The target is the PRC barrel domain of ribosome maturation factor RimM from Ehrlichia ruminantium.

Target sequence: ENEFYHSDLVGLQVILEDNNIFGTIKKIYNFGSCDIIEILLYNSKKSTMLPFSKDIFTHINTKERYVILKLPEIIG

Starting nanobody, numbered sequentially along the chain: EVQLVESGGGLVQAGGSLRLSCAASGFTDDYYVDYWYRQAPGKQRVVVASIVNADRINYSNSVKGRFTISRDNAKNTVYLQMNSLKPEDTAVYYCARVDVELFGVYKHWGQGTQVTVSS

Structure prediction before any mutation:
């Protein structure tokens, strides 16, 4: 299981499991016991903030410079 | 309050065409992923087509070359043009939209519209 420095993640492309483009990792924040990833949305000035967990970011490829984001099944 | 409403389904002969519409209302953001799904009797709901912000489009292999997804941002409406219809295209068709807020990502569903293709 690979460990990643936060600086290795900034700038990576975020794609959905169905290969649809989502955005780019802009910044990583530490809030107490968990990390939050800020993602700049594709063709947008807006960002979203999601917990950095394996349930959400299911694959990280620093060589090819992308991550795969799994959308939650539950609204909200 | 956000809403997706499908229309345009119906009964059509094999080889025919239908155009589905998905009217979106109440959405205020500028990034969306729009989907058409379908669910045949006794089957799981599956993706047919997707479009990101009107410019990145994907299709399932079973509909490539026959179906076209598009979006009219001025009308807040997503379309699915279905040509060369086959009996195996018979299903309830659903539109869905991924919408992104500051602290969450949400998927919204329409009510579905029935498409029946007779041989």
């Amino acid at each position: 299981e690979n460990e990643f420095y936060h600086s290795d993640l900034v700038g990576l492309q975020v794609i959905l499991e169905d290969n649809n483009i989502f955005g780019t990792i802009k910044k990583i924040y530490n809030f107490g016991s968990c990390d939050i990833i800020e993602i700049l949305l594709y063709n947008s000035k807006k960002s979203t903030m999601l917990p950095f967990s394996k349930d959400i970011f299911t694959h990280i490829n620093t060589k090819e410079r992308y991550v795969i984001l799994k959308l939650p099944e539950i609204i909200g | 309050e956000v809403q997706l409403v499908e229309s345009g389904g119906g009964l059509v002969q094999a080889g025919g065409s239908l155009r589905l519409s998905c009217a979106a209302s109440g959405f205020t953001d500028d990034y969306y992923v729009d989907y058409w799904y379908r669910q045949a009797p006794g089957k799981q709901r599956v993706v047919v087509a997707s479009i990101v912000n009107a410019d990145r489009i994907n299709y399932s292999n079973s509909v490539k070359g026959r179906f076209t997804i598009s979006r009219d941002n001025a009308k807040n409406t997503v379309y699915l043009q279905m040509n060369s219809l086959k009996p195996e295209d018979t299903a309830v068709y659903y539109c869905a939209r991924v919408d992104v807020e500051l602290f969450g990502v949400y998927k919204h569903w329409g009510q579905g519209t029935q498409v029946t293709v007779s041989s």

All structures and outcomes here reflect how a prediction model sees the interface, and none was measured in a lab.

The first mutant, V100Y in CDR3, makes the modelled interaction much weaker than that of the starting nanobody, our initial reference. The valine nestles against the target's F22, L41 and T48, whereas the tyrosine version cannot be placed reliably on the target. The likely reason is that this largely hydrophobic site lacks room for an aromatic ring.

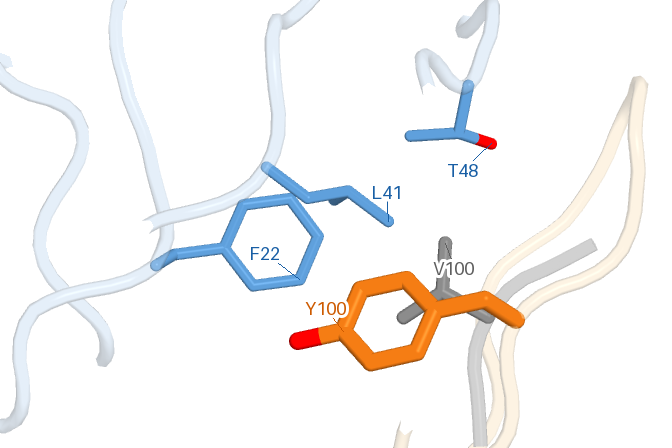
V100Y beside target F22, L41 and T48, with the old side chain gray, the new one orange and target residues blue. Dashes in these pictures mark polar contacts in a single prediction; some don't hold up in repeat predictions, and the text doesn't count them.

D29M+D30G+R56D+V100I, spanning all three CDRs, is predicted to impair binding severely. In the reference, D29 forms a salt bridge with target K46, D30 hydrogen-bonds to target S44, and R56 lies against target I21 and Y42. The mutant removes both CDR1 charges, reverses the one at 56 and enlarges residue 100. No trustworthy complex emerges, and the blame cannot be divided.

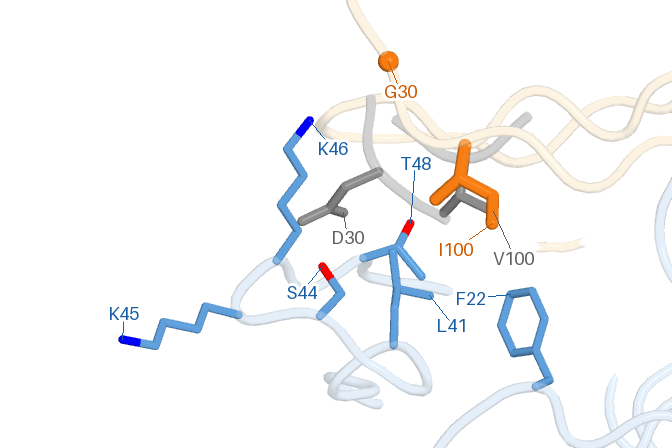
V100I and D30G with target F22, L41, S44, K46 and T48.

With E101N in CDR3, the modelled interaction stays about the same, and the mutation is not kept. Either residue hydrogen-bonds to target T48 through its own backbone, which probably explains why the swap matters little. Elsewhere, CDR2 gains hydrogen bonds to target Y42 and N43, while binder F103 leaves target M49.

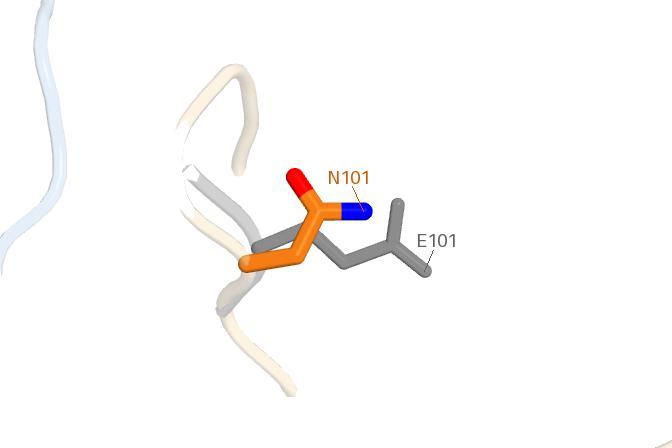
E101N in the nanobody.

V33I in CDR1 is predicted to improve binding and becomes the reference. Valine rests against the polar target residue N20, but isoleucine, one carbon larger, reaches the ring of target F22, plausibly a better partner for an aliphatic side chain. Its neighbours adjust too: binder D30 trades its hydrogen bond to target S44 for a salt bridge with K46, and binder Y31 moves its hydrogen bond from the backbone of target I21 to that of Y42.

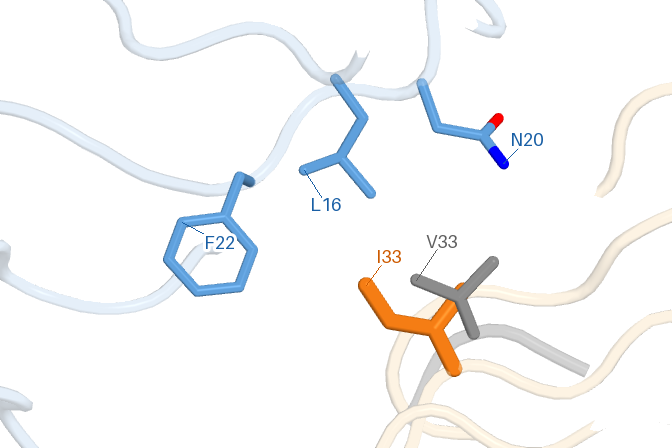
V33I with target L16, N20 and F22.

The modelled interaction gets far weaker with R56P+V100A+F103Y+V105Y, in CDR2 and CDR3. In the reference, R56 leans on target I21 and Y42, F103 covers target M49, and both valines meet the patch around target F22. The mutant has no dependable binding geometry to inspect. Alanine could leave a cavity, tyrosine at 105 could crowd the patch, and proline could distort CDR2, but none is tested alone.

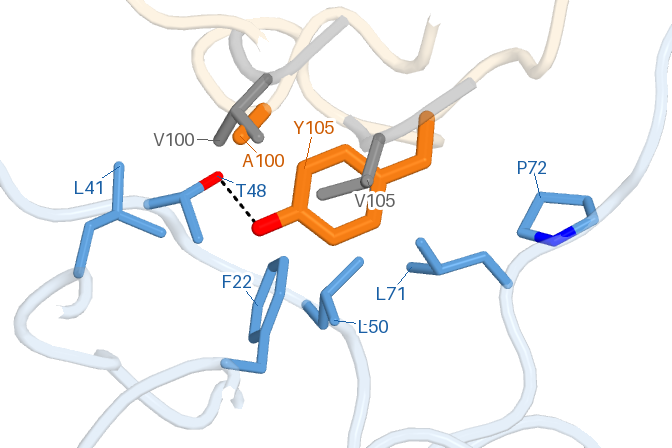
V105Y and V100A among target F22, L41, T48, L50 and L71.

E101G+V105L, both in CDR3, makes the modelled interaction stronger, and the pair is carried forward. Glycine preserves the backbone hydrogen bond to target T48. Leucine retains target F22 and L50 but gives up the valine's contacts with T48 and L71. Meanwhile, binder I33 reaches target L16, binder Y35 turns from target D18 and N20 to L71, and framework V47 meets target D18. The gain may come from this wider repacking, and either mutation could drive it.

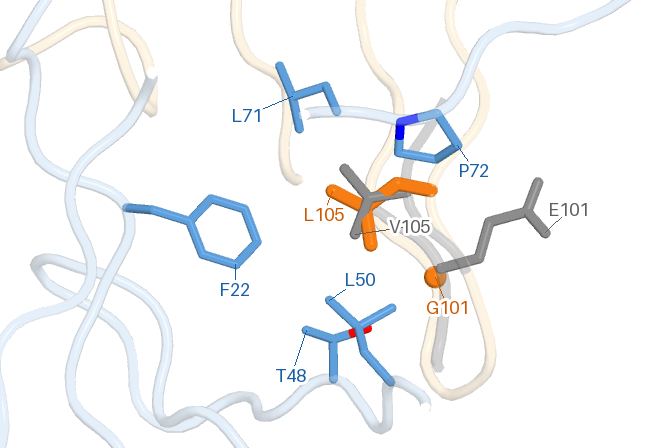
V105L and E101G with target F22, T48, L50 and L71.

Next, D30L+I33L in CDR1 is predicted to impair binding greatly. Leucine at 30 cannot replace the salt bridge to target K46 and only grazes that lysine. L33 still reaches target L16 and F22, while binder K107 and W109 lose target E73. The missing charge pair is the obvious suspect, although different branching at 33 may also spoil the fit.

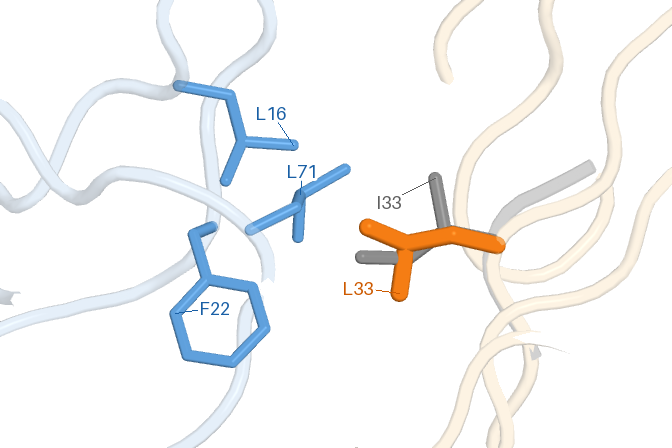
I33L beside target L16, F22 and L71.

I51N+V52N+I57D+L105V also leaves the modelled interaction much weaker. In CDR2, N52 keeps target Y42 and hydrogen-bonds to the backbone of target I21, but loses the valine's contact with N20. Residues 51 and 57 hardly engage the target to begin with, so making them polar may instead unsettle the nanobody itself. In CDR3, V105 regains target L71, while the recently acquired contacts of binder I33, Y35 and V47 are undone.

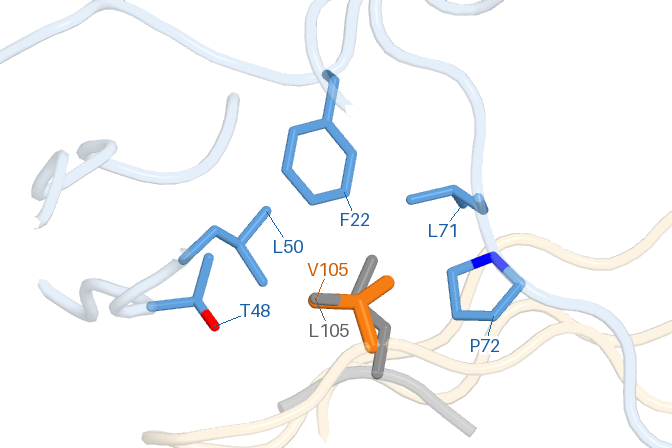
L105V with target F22, T48, L50 and L71.

For F103N+G104D in CDR3, the prediction is badly impaired binding. Phenylalanine lies against target M49, a favourable pairing of aromatic ring and thioether, whereas asparagine finds no lasting partner. D104 merely brushes target P72. The backbone hydrogen bonds from binder G101 and L102 to target T48 and M49 also disappear, suggesting that the loop needs the ring, the flexible glycine or both to sit along this strand.

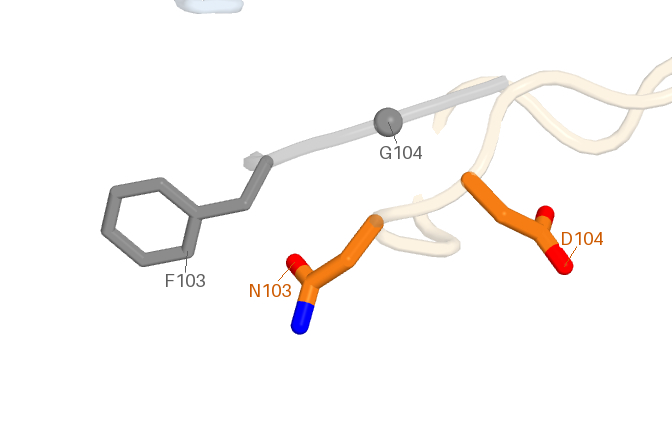
F103N and G104D, with the old binder laid onto the new pose.

The modelled interaction gets weaker with Y35H alone. This CDR1 tyrosine rests on target L71, while the smaller, more polar histidine only skims L71 and D18. Binder Y106, K107 and W109 also lose their hold on target E73 and I74. Position 35 seems to need more hydrophobic surface than histidine offers.

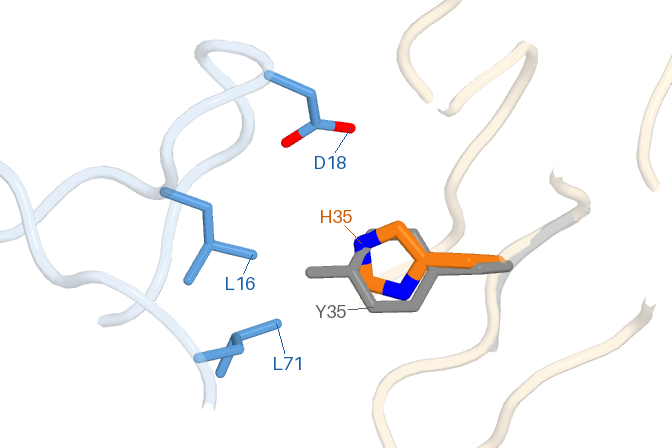
Y35H near target L16, D18 and L71.

I57T+N58T+L105V+Y106I has little effect on predicted binding, so the reference stands. In CDR2, T57 remains peripheral, and T58, like the asparagine, hydrogen-bonds to target D18 and contacts N20. In CDR3, V105 trades target F22 and L50 for L71, which binder Y35 loses, and I106 sits more loosely on target I74. These changes are either individually mild or offset one another.

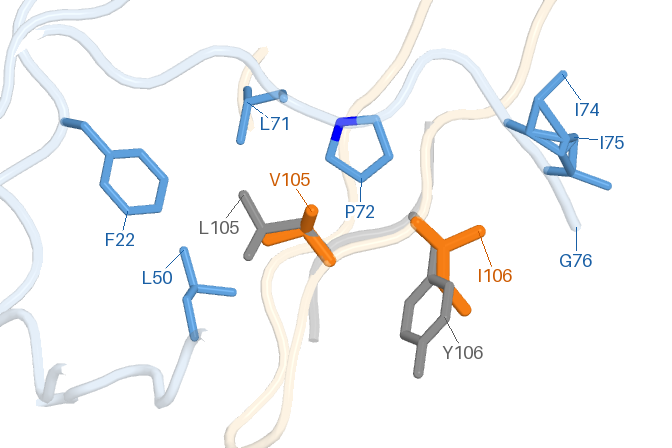
L105V and Y106I with target F22, L50, L71 and I74.

K107R, near the end of CDR3, leaves the modelled interaction essentially unchanged and is not adopted. Lysine simply lies against target E73, while arginine forms a salt bridge with it and hydrogen-bonds to the backbone of target L71. The contacts look more favourable and do not explain the flat result.

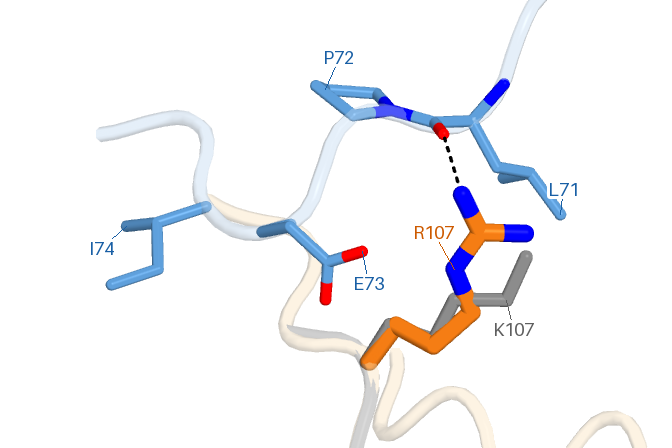
K107R alongside target L71, P72, E73 and I74.

A far weaker modelled interaction follows from Y31L+D55V+I57L+G101I, which alters every CDR. Reference Y31 sits against target L41 and S44 and hydrogen-bonds to the backbone of Y42, a residue that binder D55 also bonds to. Leucine and valine side chains cannot make such bonds, and isoleucine at 101 may restrict CDR3. These remain guesses, since the mutant's placement is too uncertain to read.

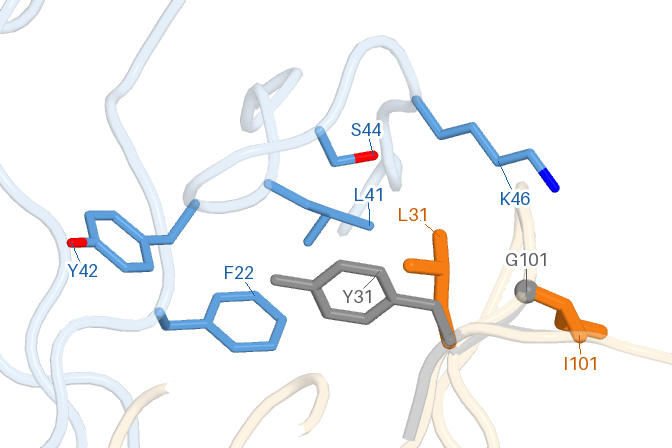
Y31L and G101I with target F22, L41, Y42, S44 and K46.

D30E+Y31L+V52E+N58Y, in CDR1 and CDR2, is predicted to impair binding heavily, again without a credible complex. It lengthens the acid paired with target K46, removes the tyrosine beside target L41, puts a charge where valine meets target N20 and Y42, and adds bulk next to target D18. Y31L is shared with the previous mutant, which makes it suspect without isolating it.

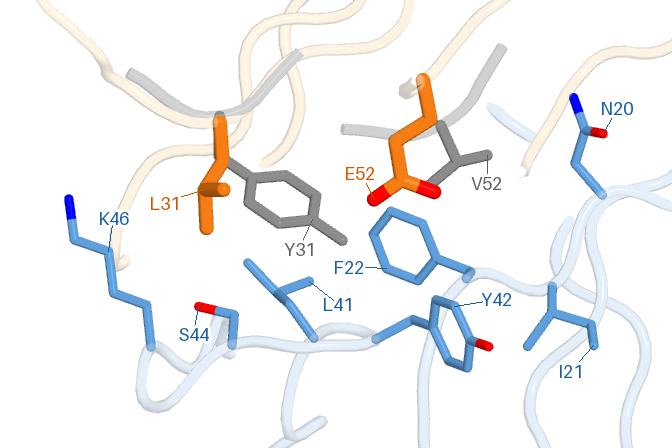
Y31L and V52E among target N20, I21, L41, Y42 and S44.

Y35F in CDR1 makes no appreciable difference to predicted binding, and the reference keeps its tyrosine. Phenylalanine maintains the contact with target L71. Taken with the histidine result, this suggests that the hydrophobic ring does the work and the hydroxyl is dispensable.

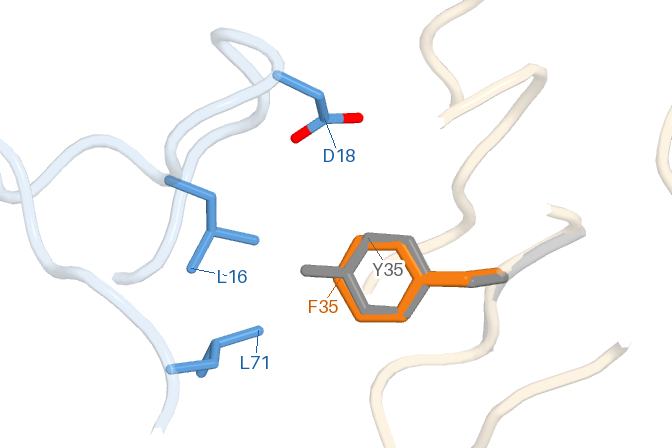
Y35F near target L16, D18 and L71.

With S50Y+R56F+F103Y+L105V, the modelled interaction becomes much weaker, and the nanobody shifts on the target. In CDR2, the small serine hydrogen-bonds to target D18 and N20, but tyrosine only leans on N20. F56 keeps target Y42 while losing I21 and the backbone hydrogen bond to N20. In CDR3, Y103 still covers target M49 and V105 stays on the hydrophobic patch, so the CDR2 mutations look the likelier cause.

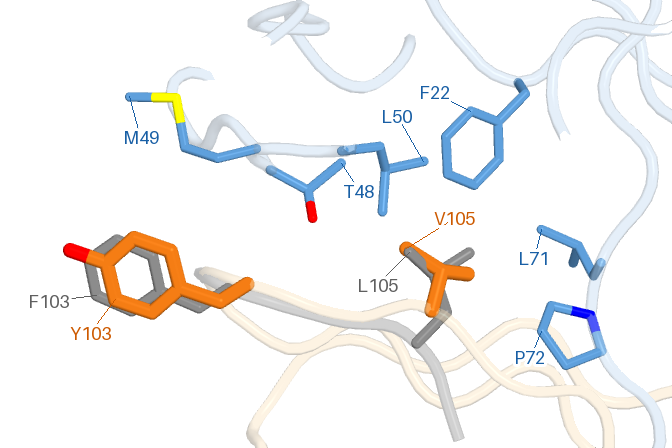
L105V and F103Y with target F22, T48, M49, L50 and L71.

A54G+I57T+N58S+Y106T is predicted to improve binding, and all four mutations enter the reference. In CDR2, residue 54 stays off the target, 57 stays marginal, and S58 reproduces the asparagine's contact with target N20 and hydrogen bond to the D18 backbone. In CDR3, T106 largely lets go of target I74. These direct contacts do not explain the gain. The loops may settle better, since binder Y31 now also lies against target Y42 and binder L105 reaches target L71.

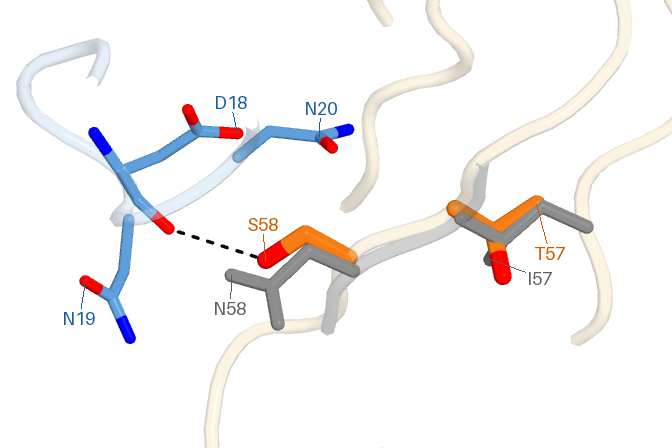
N58S and I57T beside target D18, N19 and N20.

The modelled interaction holds about level with D55L+K107V, which is not retained. In CDR2, leucine replaces a hydrogen bond to target Y42 with packing alone, against Y42 and N43, and binder N53 loses its bond to the N43 backbone. In CDR3, valine settles against target P72 and I74, where lysine made only glancing contact with P72 and E73. Added packing may balance the lost hydrogen bonds.

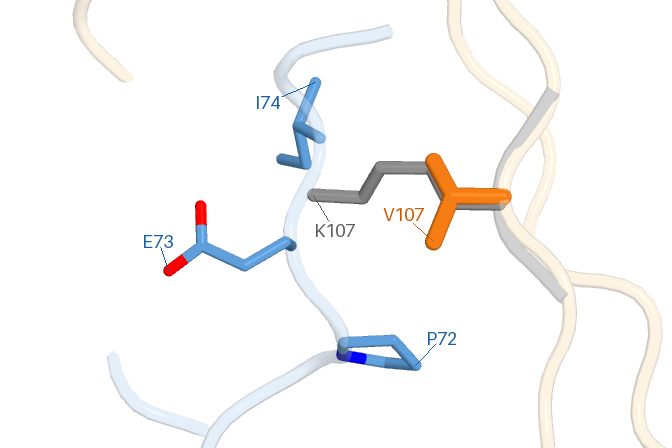
K107V with target P72, E73 and I74.

V52F+N53H+S58T+T106I is predicted to impair binding sharply. F52 reaches target L16 but leaves Y42, H53 loses the hydrogen bond to the backbone of target N43, and binder residues 47, 50 and 58 all lose their contacts with target D18. Closer contact between CDR3's I106 and target I74 does not compensate. Because T58 and I106 appeared together in an earlier neutral mutant, the bulkier CDR2 residues at 52 and 53 are the more probable problem.

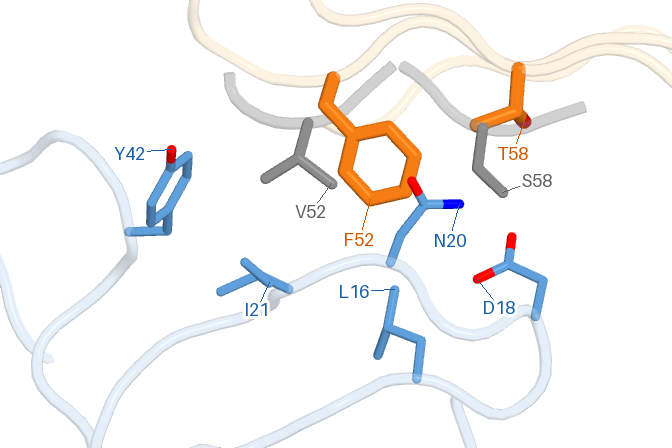
V52F and S58T with target L16, D18, N20, I21 and Y42.

The best design overall is therefore V33I+A54G+I57T+N58S+E101G+V105L+Y106T. Its modelled interaction is much stronger than the starting nanobody's, and its interface is predicted with confidence.

Final sequence: EVQLVESGGGLVQAGGSLRLSCAASGFTDDYYIDYWYRQAPGKQRVVVASIVNGDRTSYSNSVKGRFTISRDNAKNTVYLQMNSLKPEDTAVYYCARVDVGLFGLTKHWGQGTQVTVSS

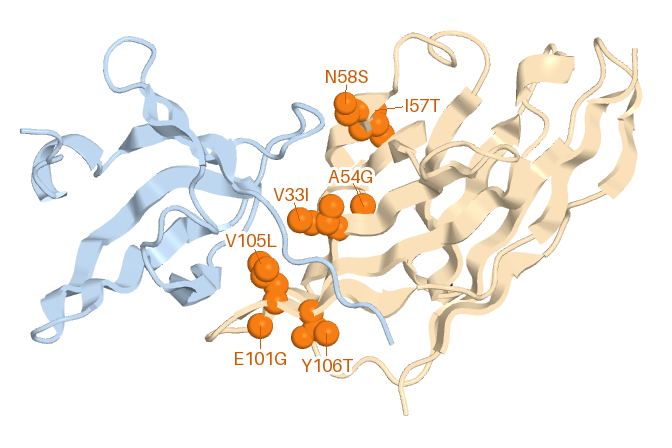
The final complex, with the target pale blue, the binder pale orange and side chains that differ from the start as orange spheres.

Against this target, the predictions favor well-fitted hydrophobic side chains over the surface formed by its L16, F22, L41, L50 and L71. On the binder, that means isoleucine at 33, tyrosine or phenylalanine at 35, valine at 98 and 100, and leucine at 105, where valine is tolerated in one combination. They also favor a CDR3 whose backbone at 101 and 102 bonds to target T48 and M49, with an aromatic ring at 103 over the methionine and glycine retained at 104.

Around that core, the preferred binder has aspartate at 30 for target K46, tyrosine at 31 for target L41 and Y42, and small hydrogen-bonding residues at 50 and 58 for target D18 and N20. A compact valine at 52, asparagine at 53 and arginine at 56 engage the target loops carrying N20 and Y42. Binder positions 55, 101, 106 and 107 appear to allow some variety in their side chains.

The clearest things to avoid, each predicted to impair binding on its own, are tyrosine at 100 and histidine at 35. With less certainty, since the evidence comes from combined mutations, the predictions also argue against bulky residues at 50 and 52, removing the charge at 30 or the tyrosine at 31, and replacing the binder's F103 and G104 with polar residues.